The binder covers a patch of a bacterial DUF6883 domain-containing protein where beta strands lie beside a helix. Valines and aromatic rings form the middle of this surface, charged side chains border it, and a loop offers a further phenylalanine.

Target sequence: MKLPHADRLEVPQVKVVQYLLSSTHRAGRGKAGFFSAFGFQVSAWEALADALRQQARDNAVTLLENTPFGTRYIIEGPLVAQNGRQLQVRTVWFIDEGGQAPRLVTAYPLKRRTP

Starting design, a helical minibinder of 90 residues: MSEEEKENIIQQMEELVLLIFDKANDENFDFDRYIRALGDLARKGGLKRDKRRLARRLRRMINRIRFKSRRLKRKNQRMLRFIRRIGRRL

In silico complex, binder last:
């Protein structure tokens, strides 16, 4: 199954610039953020936003969870950088209670595991 | 409680804080409901050993929030006070 309303994916600039591309990202305390080390830059934050939207469109929903605040969607699959390199990531999207537009909550790399 | 279960609770708490910050400038948003849910997750997780790490992460996220009104700033100050209290309890 695919993320509903995939034509209306919201990736706020603040989330990309101040959280995902920050050196204090969850996976990289005290070092460069994961996405920055992969070549995504703050000055062209839209490139990361577009890559995250495409990852969500191209891959199936791994987990759907209803919460009192809305519906949470997890999507696992490759994120494609501008140079064509692929990186396995998990993106988390949220549709607010009563809303119809998925908004990016967070994104981070998947550890290398083979089933 | 396994380490995997604790990490999942920490992840849920981080996501909840991110949802709160998405609404930081919405004067009609019910922050109290979300703050209570955050407190419930912290209690459920029993996160004594991880509390300093969580508090630093949350504090950095809150400090990046931009506020357009004093009412929202007061709600955020209440949230910051609550998060510090969780850190002391955990």
């Amino acid at each position: 199954m695919k993320l509903p309303h995939a034509d209306r994916l919201e990736v706020p600039q603040v989330k990309v610039v101040q959280y995902l591309l920050s050196s204090t990202h969850r996976a990289g305390r005290g070092k460069a953020g994961f996405f920055s080390a992969f070549g995504f830059q703050v000055s062209a934050w839209e490139a990361l936003a577009d890559a995250l939207r495409q990852q969500a469109r191209d891959n199936a929903v791994t987990l759907l969870e209803n919460t009192p605040f809305g519906t949470r969607y997890i999507i696992e699959g490759p994120l494609v950088a501008q140079n064509g390199r692929q990186l396995q990531v998990r993106t988390v999207w949220f549709i607010d209670e009563g809303g119809q537009a998925p908004r990016l909550v967070t994104a981070y790399p998947l550890k290398r595991r083979t089933p | 409680m396994s380490e995997e279960e604790k990490e999942n609770i920490i992840q849920q708490m981080e996501e909840l804080v991110l949802l709160i910050f998405d609404k930081a400038n919405d004067e009609n948003f019910d922050f109290d409901r979300y703050i209570r849910a955050l407190g419930d997750l912290a209690r459920k997780g029993g996160l004594k050993r991880d509390k300093r790490r969580l508090a630093r992460r949350l504090r950095r996220m809150i400090n990046r929030i931009r506020f357009k009104s004093r009412r929202l700033k007061r709600k955020n100050q209440r949230m910051l006070r609550f998060i510090r209290r969780i850190g002391r309890r955990l």

The binder's first helix lies across the patch, its second meets target F69 in the loop, and its third reaches target Q18 and Y19. Each variant is built on the best design so far, called the reference, and compared with it. Structures and binding changes alike come from a model's prediction of each interface, not from measurement.

## Variant 1: E15I, L16K, A37S

Binder E15 forms a salt bridge with target R72 and rests against target V92 and V105, while binder L16 and A37 touch target F69. Together the mutations are predicted to weaken binding greatly, and the binder has no reliable placement. Isoleucine cannot keep the salt bridge, and lysine brings charge into a hydrophobic contact; either could be costly.

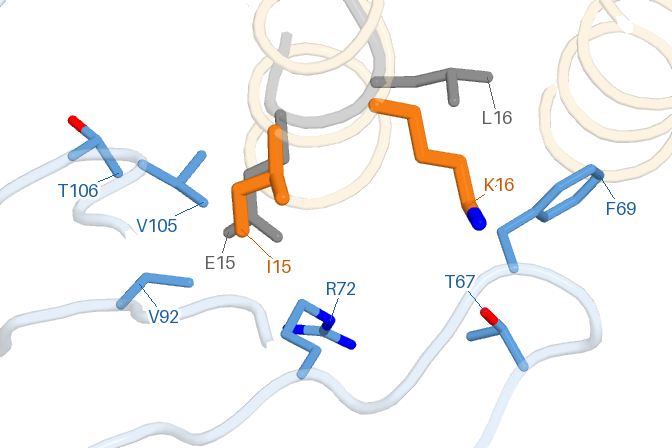
E15I and L16K near target F69, R72 and V92, with old side chains gray, new ones orange and target residues blue. These views use one predicted model apiece and draw its polar contacts as dashes; the text goes by what most predictions agree on, which may be fewer bonds.

## Variant 2: R33W, Y34K, M61V

Binder R33 pairs with target E97, hydrogen-bonds to the target P68 backbone and, like binder Y34, touches target F69. Binder M61 meets target Y19. The variant ranks far worse, with an uncertain pose. Losing the tyrosine ring and shortening the methionine may loosen two helices' hold at once.

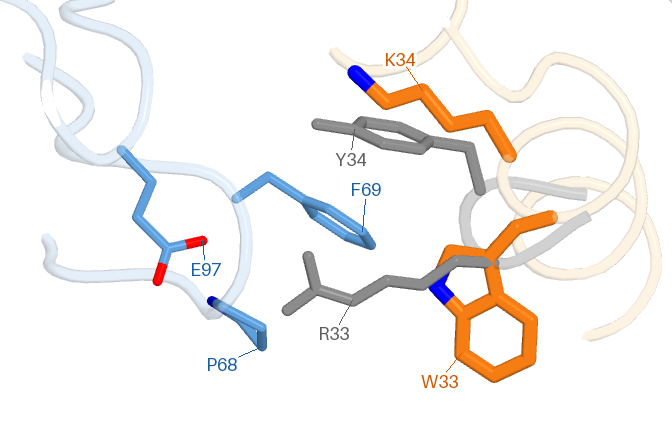
R33W and Y34K, overlaid on the earlier pose beside target P68, F69 and E97.

## Variant 3: E15D, L19I, R33A

Binder E15 and R33 pair with target R72 and E97 respectively, and binder L19 lies against target F94. The calculation disfavors this combination and leaves its contacts unresolved. Alanine gives up a salt bridge, but the conservative swaps could matter too: aspartate has less reach, and isoleucine branches closer to the backbone.

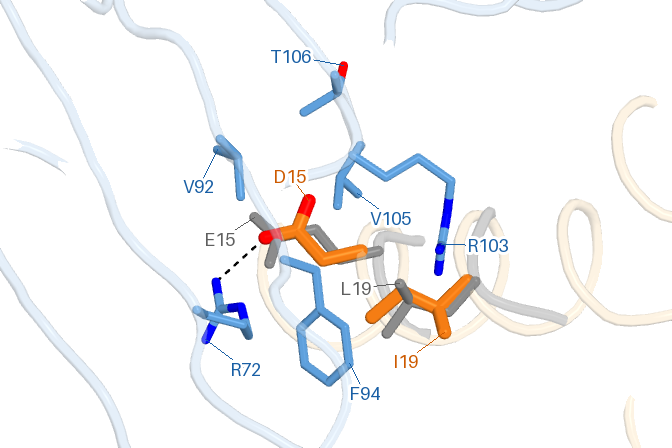
E15D and L19I with target R72, V92, F94 and V105.

## Variant 4: L18E, A37V, R64H

Binder L18 nestles among target K15, Y19 and V105. Binder A37 touches target F69, and binder R64 hydrogen-bonds to the target Q18 backbone. The mutations are expected to reduce affinity sharply. No dependable pose emerges, though burying a carboxylate in place of leucine is a plausible penalty.

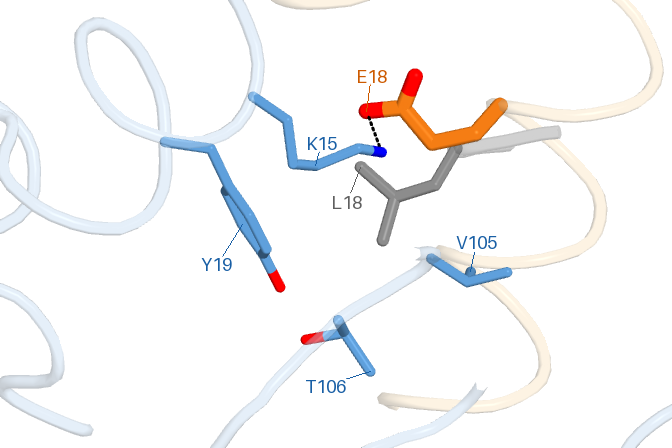
L18E among target K15, Y19 and V105.

## Variant 5: I10A, R33E, D50E

Binder I10 and D50, in the first and third helices, make no lasting target contact, whereas binder R33 engages target P68, F69 and E97. This set is predicted to boost binding greatly, and all three mutations enter the reference.

Binder E33 keeps only the contact with target F69. Elsewhere, binder F21 gains contact with target V14, and binder R64 loses its backbone hydrogen bond. The binder may settle into better hydrophobic packing, but the contacts do not fully explain the gain, and no single mutation can be credited.

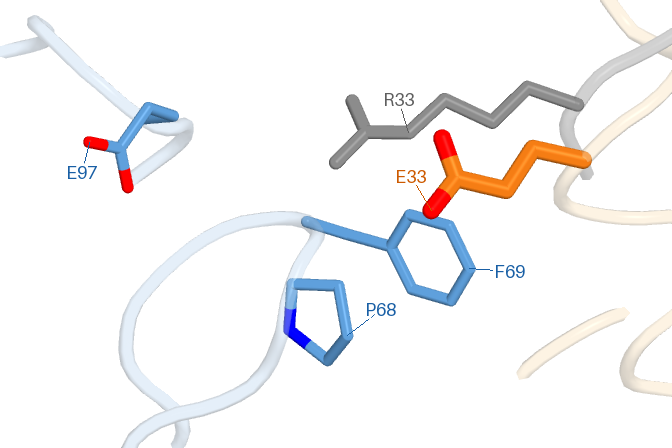
R33E beside target P68, F69 and E97.

## Variant 6: E14M, F21V, K23H

In the reference, binder E14 hydrogen-bonds to target Y19 and pairs with target R26. Binder F21 touches target V14, and binder K23 pairs with target D96. The variant ranks far worse and cannot be placed with confidence. Removing charges and shrinking a hydrophobic side chain probably undermines the first helix's grip.

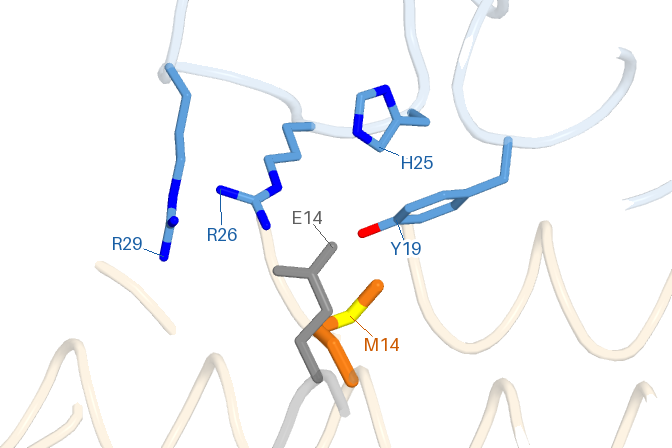
E14M, overlaid on the earlier pose near target Y19 and R26.

## Variant 7: E14H, K23Y, Y34A

Binder E14 and K23 form salt bridges with target R26 and D96, while binder Y34 leans on target F69. Predicted binding diminishes steeply, and the pose is unclear. Mostly neutral rings are likely poor substitutes for the charged pair, and alanine cannot cover the surface that tyrosine does.

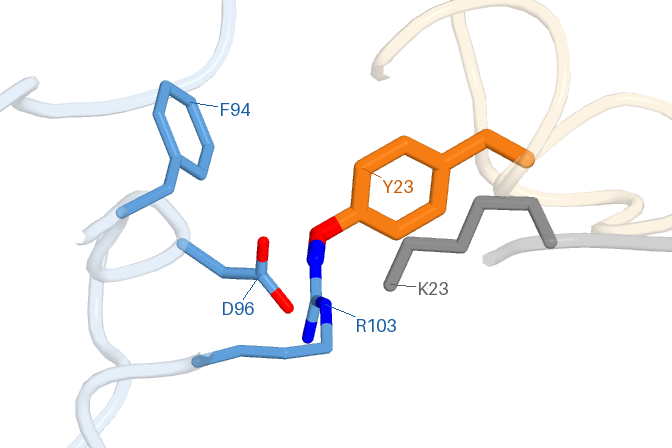
K23Y near target F94, D96 and R103.

## Variant 8: L18W, Y34W, M61T

Binder L18 and M61 both touch target Y19, and binder Y34 touches target F69. The calculation strongly disfavors the variant, giving no trustworthy contacts. Tryptophan may be too bulky at either site, while threonine lacks methionine's hydrophobic reach.

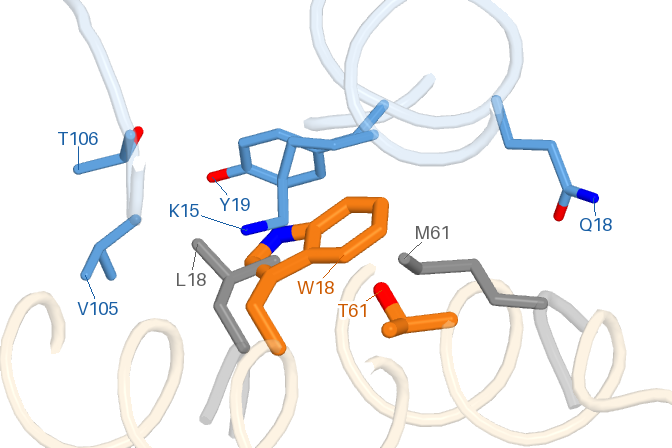
L18W and M61T, overlaid on the earlier pose by target K15, Y19 and V105.

## Variant 9: Q11Y, F21D, E33F

Binder Q11 hydrogen-bonds to target R26 and lies against target Y108. Binder F21 and E33 meet target V14 and F69 respectively. Affinity is expected to fall considerably. The pose is unresolved, but a charged aspartate facing valine is one likely mismatch.

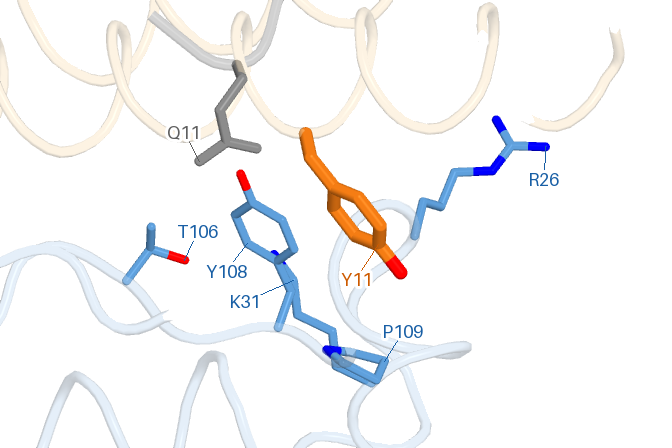
Q11Y with target R26 and Y108.

## Variant 10: F21V, E33F, R64L

Binder F21, E33 and R64, each on a different helix, touch target V14, F69 and Q18 respectively. This variant ranks much worse, without a settled placement. All the replacements are hydrophobic, which suggests that greasiness cannot stand in for shape; valine, for instance, may not reach target V14.

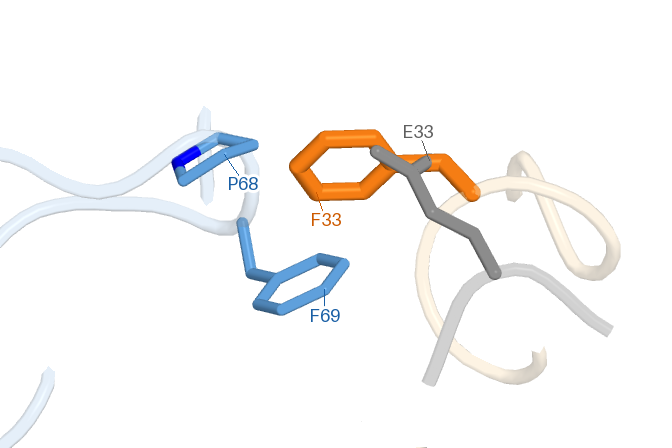
E33F, overlaid on the earlier pose next to target P68 and F69.

## Variant 11: L18A, D22P, R53L

Binder L18 sits against target K15, Y19 and V105, and binder D22 pairs with target K15 and R103. Binder R53 only grazes target R26. The changes are predicted to weaken binding severely, leaving the geometry uncertain. Alanine probably opens a cavity, while proline removes the charge and may distort the first helix.

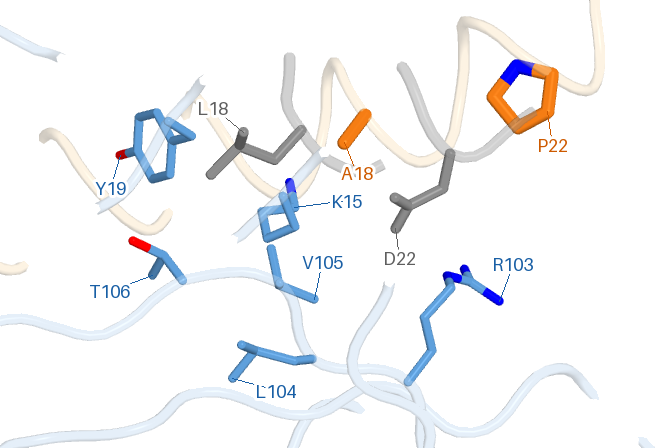
L18A and D22P with target K15, Y19, R103 and V105.

## Variant 12: E50R, M61Y, R64K

On the binder's third helix, E50 has no stable target partner, M61 touches target Y19, and R64 touches target Q18. The combination is heavily disfavored by the calculation.

Binder Y61 spreads across target V14, K15, Q18 and Y19, binder K64 stays on target Q18, and binder R50 remains unengaged. Meanwhile, binder L18 loses target K15 and binder F21 loses target V14. The tyrosine may win its contacts by crowding out the first helix, although the other mutations could contribute.

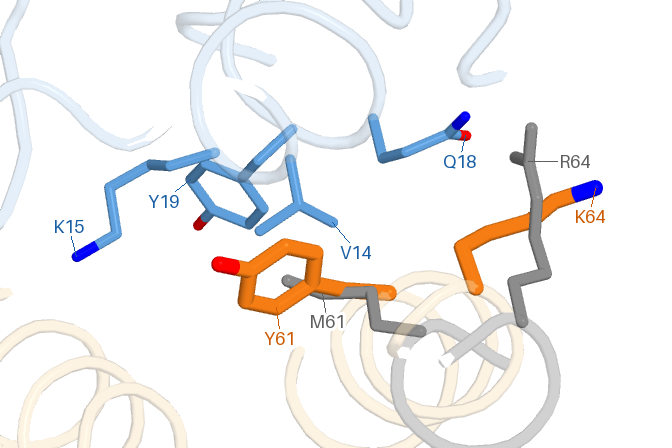
M61Y and R64K beside target V14, K15, Q18 and Y19.

## Variant 13: E15D, L18F, E33K

Binder E15 pairs with target R72 and shares target V105 with binder L18, while binder E33 touches target F69. The mutations are expected to reduce affinity greatly, and no clear pose results. A shorter acid and a bulkier ring may fit poorly, and the charge reversal may undo some of the earlier gain.

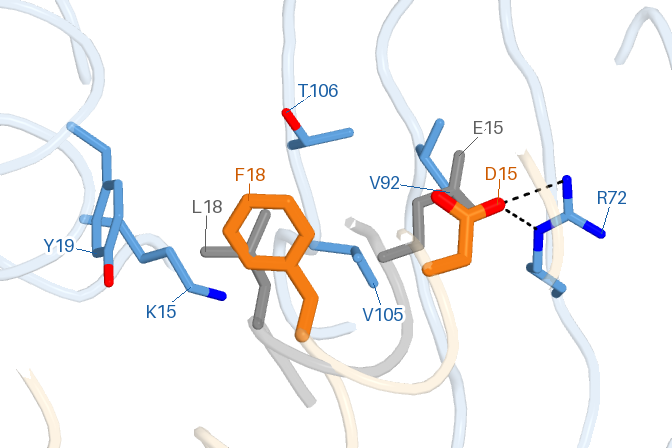
E15D and L18F among target Y19, R72, V92 and V105.

## Variant 14: E14W, E33F, A37G

Binder E14 engages target Y19 and R26, and binder E33 and A37 both meet target F69. The variant ranks far below the reference, with its contacts undetermined. Tryptophan cannot form the salt bridge, and glycine may destabilize the second helix while removing a small packing surface.

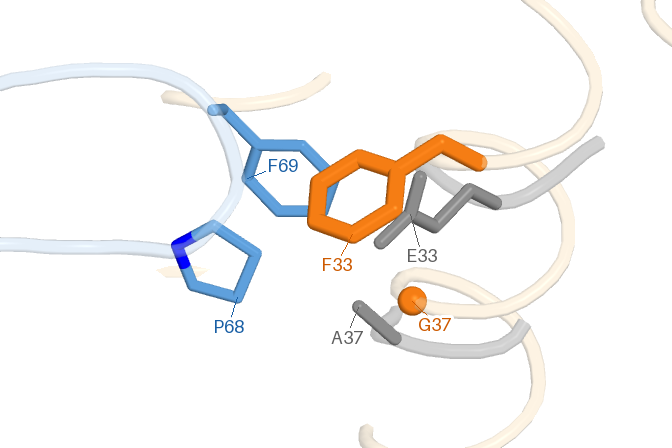
E33F and A37G, overlaid on the earlier pose at target P68 and F69.

## Variant 15: A10K, E15Q, K23Y

Binder A10 has no regular target contact, while binder E15 and K23 pair with target R72 and D96. Binding is predicted to diminish markedly, and the placement is unreliable. Glutamine keeps glutamate's size without its charge, and tyrosine is also neutral, so lost salt bridges are a reasonable explanation.

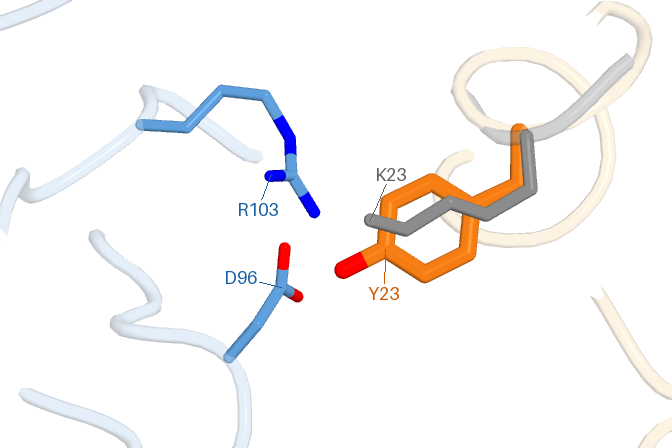
K23Y, overlaid on the earlier pose near target D96 and R103.

## Variant 16: Q12K, R57M, K73R

Binder Q12 and K73, in the first and fourth helices, have no persistent target contacts. Binder R57, in the third, hydrogen-bonds to target S22 and the target Q18 backbone. The variant is predicted to strengthen binding and becomes the reference.

Binder K12 forms a salt bridge with target E65 and lies against target R72 despite their like charges. Binder M57 trades the hydrogen bonds for packing against target Y19, while binder R73 finds no partner. The new charge pair and the methionine contact may both help, but neither is tested alone.

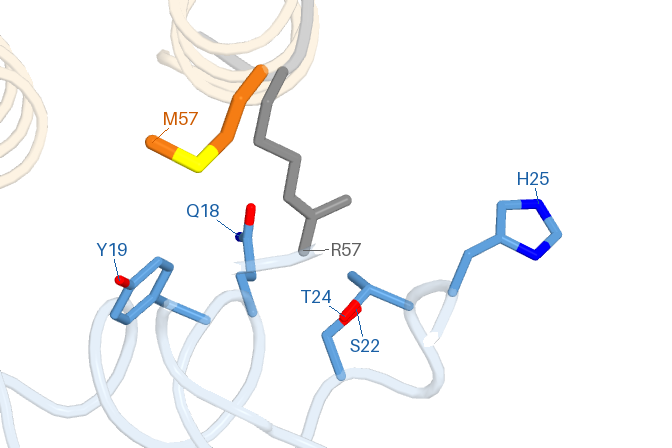
R57M with target Q18, Y19 and S22.

## What this target wants

The best design overall carries I10A, R33E and D50E from variant 5, plus Q12K, R57M and K73R from variant 16. It ranks far better than the start, and its interface is predicted with confidence.

Final sequence: MSEEEKENIAQKMEELVLLIFDKANDENFDFDEYIRALGDLARKGGLKREKRRLARMLRRMINRIRFKSRRLRRKNQRMLRFIRRIGRRL

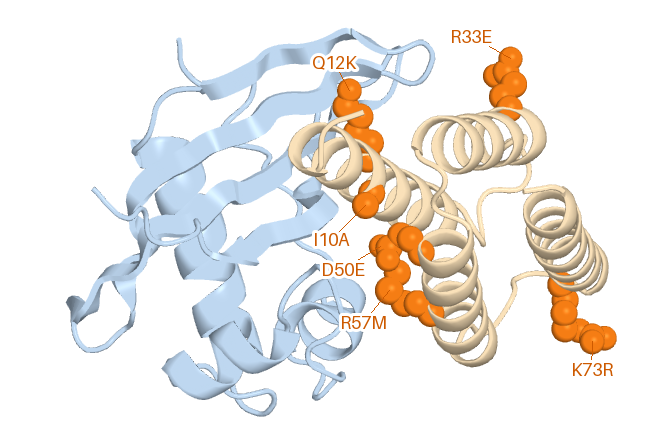
The final complex, with the target pale blue, the binder pale orange and side chains that differ from the start as orange spheres.

The predictions favor a first helix with fitted hydrophobic side chains: binder L18 against target Y19 and V105, binder L19 against target F94, and binder F21 against target V14. Around them they favor complementary charges, with binder E15 facing target R72, binder D22 facing target K15 and R103, and binder K12 and K23 facing target E65 and D96. Binder E14 hydrogen-bonds to target Y19, which binder M57 also covers. Target F69 is cradled by binder L16, E33, the aromatic Y34 and the small A37.

Because mutations come in groups, lessons about single positions remain inferences. The calculation disfavors variants that strip the first helix of its salt bridges, resize or charge binder L18, shrink binder F21, or replace binder Y34 or A37. It also argues against proline or glycine in the contacting helices, and against bulk at binder position 61 that competes with existing packing.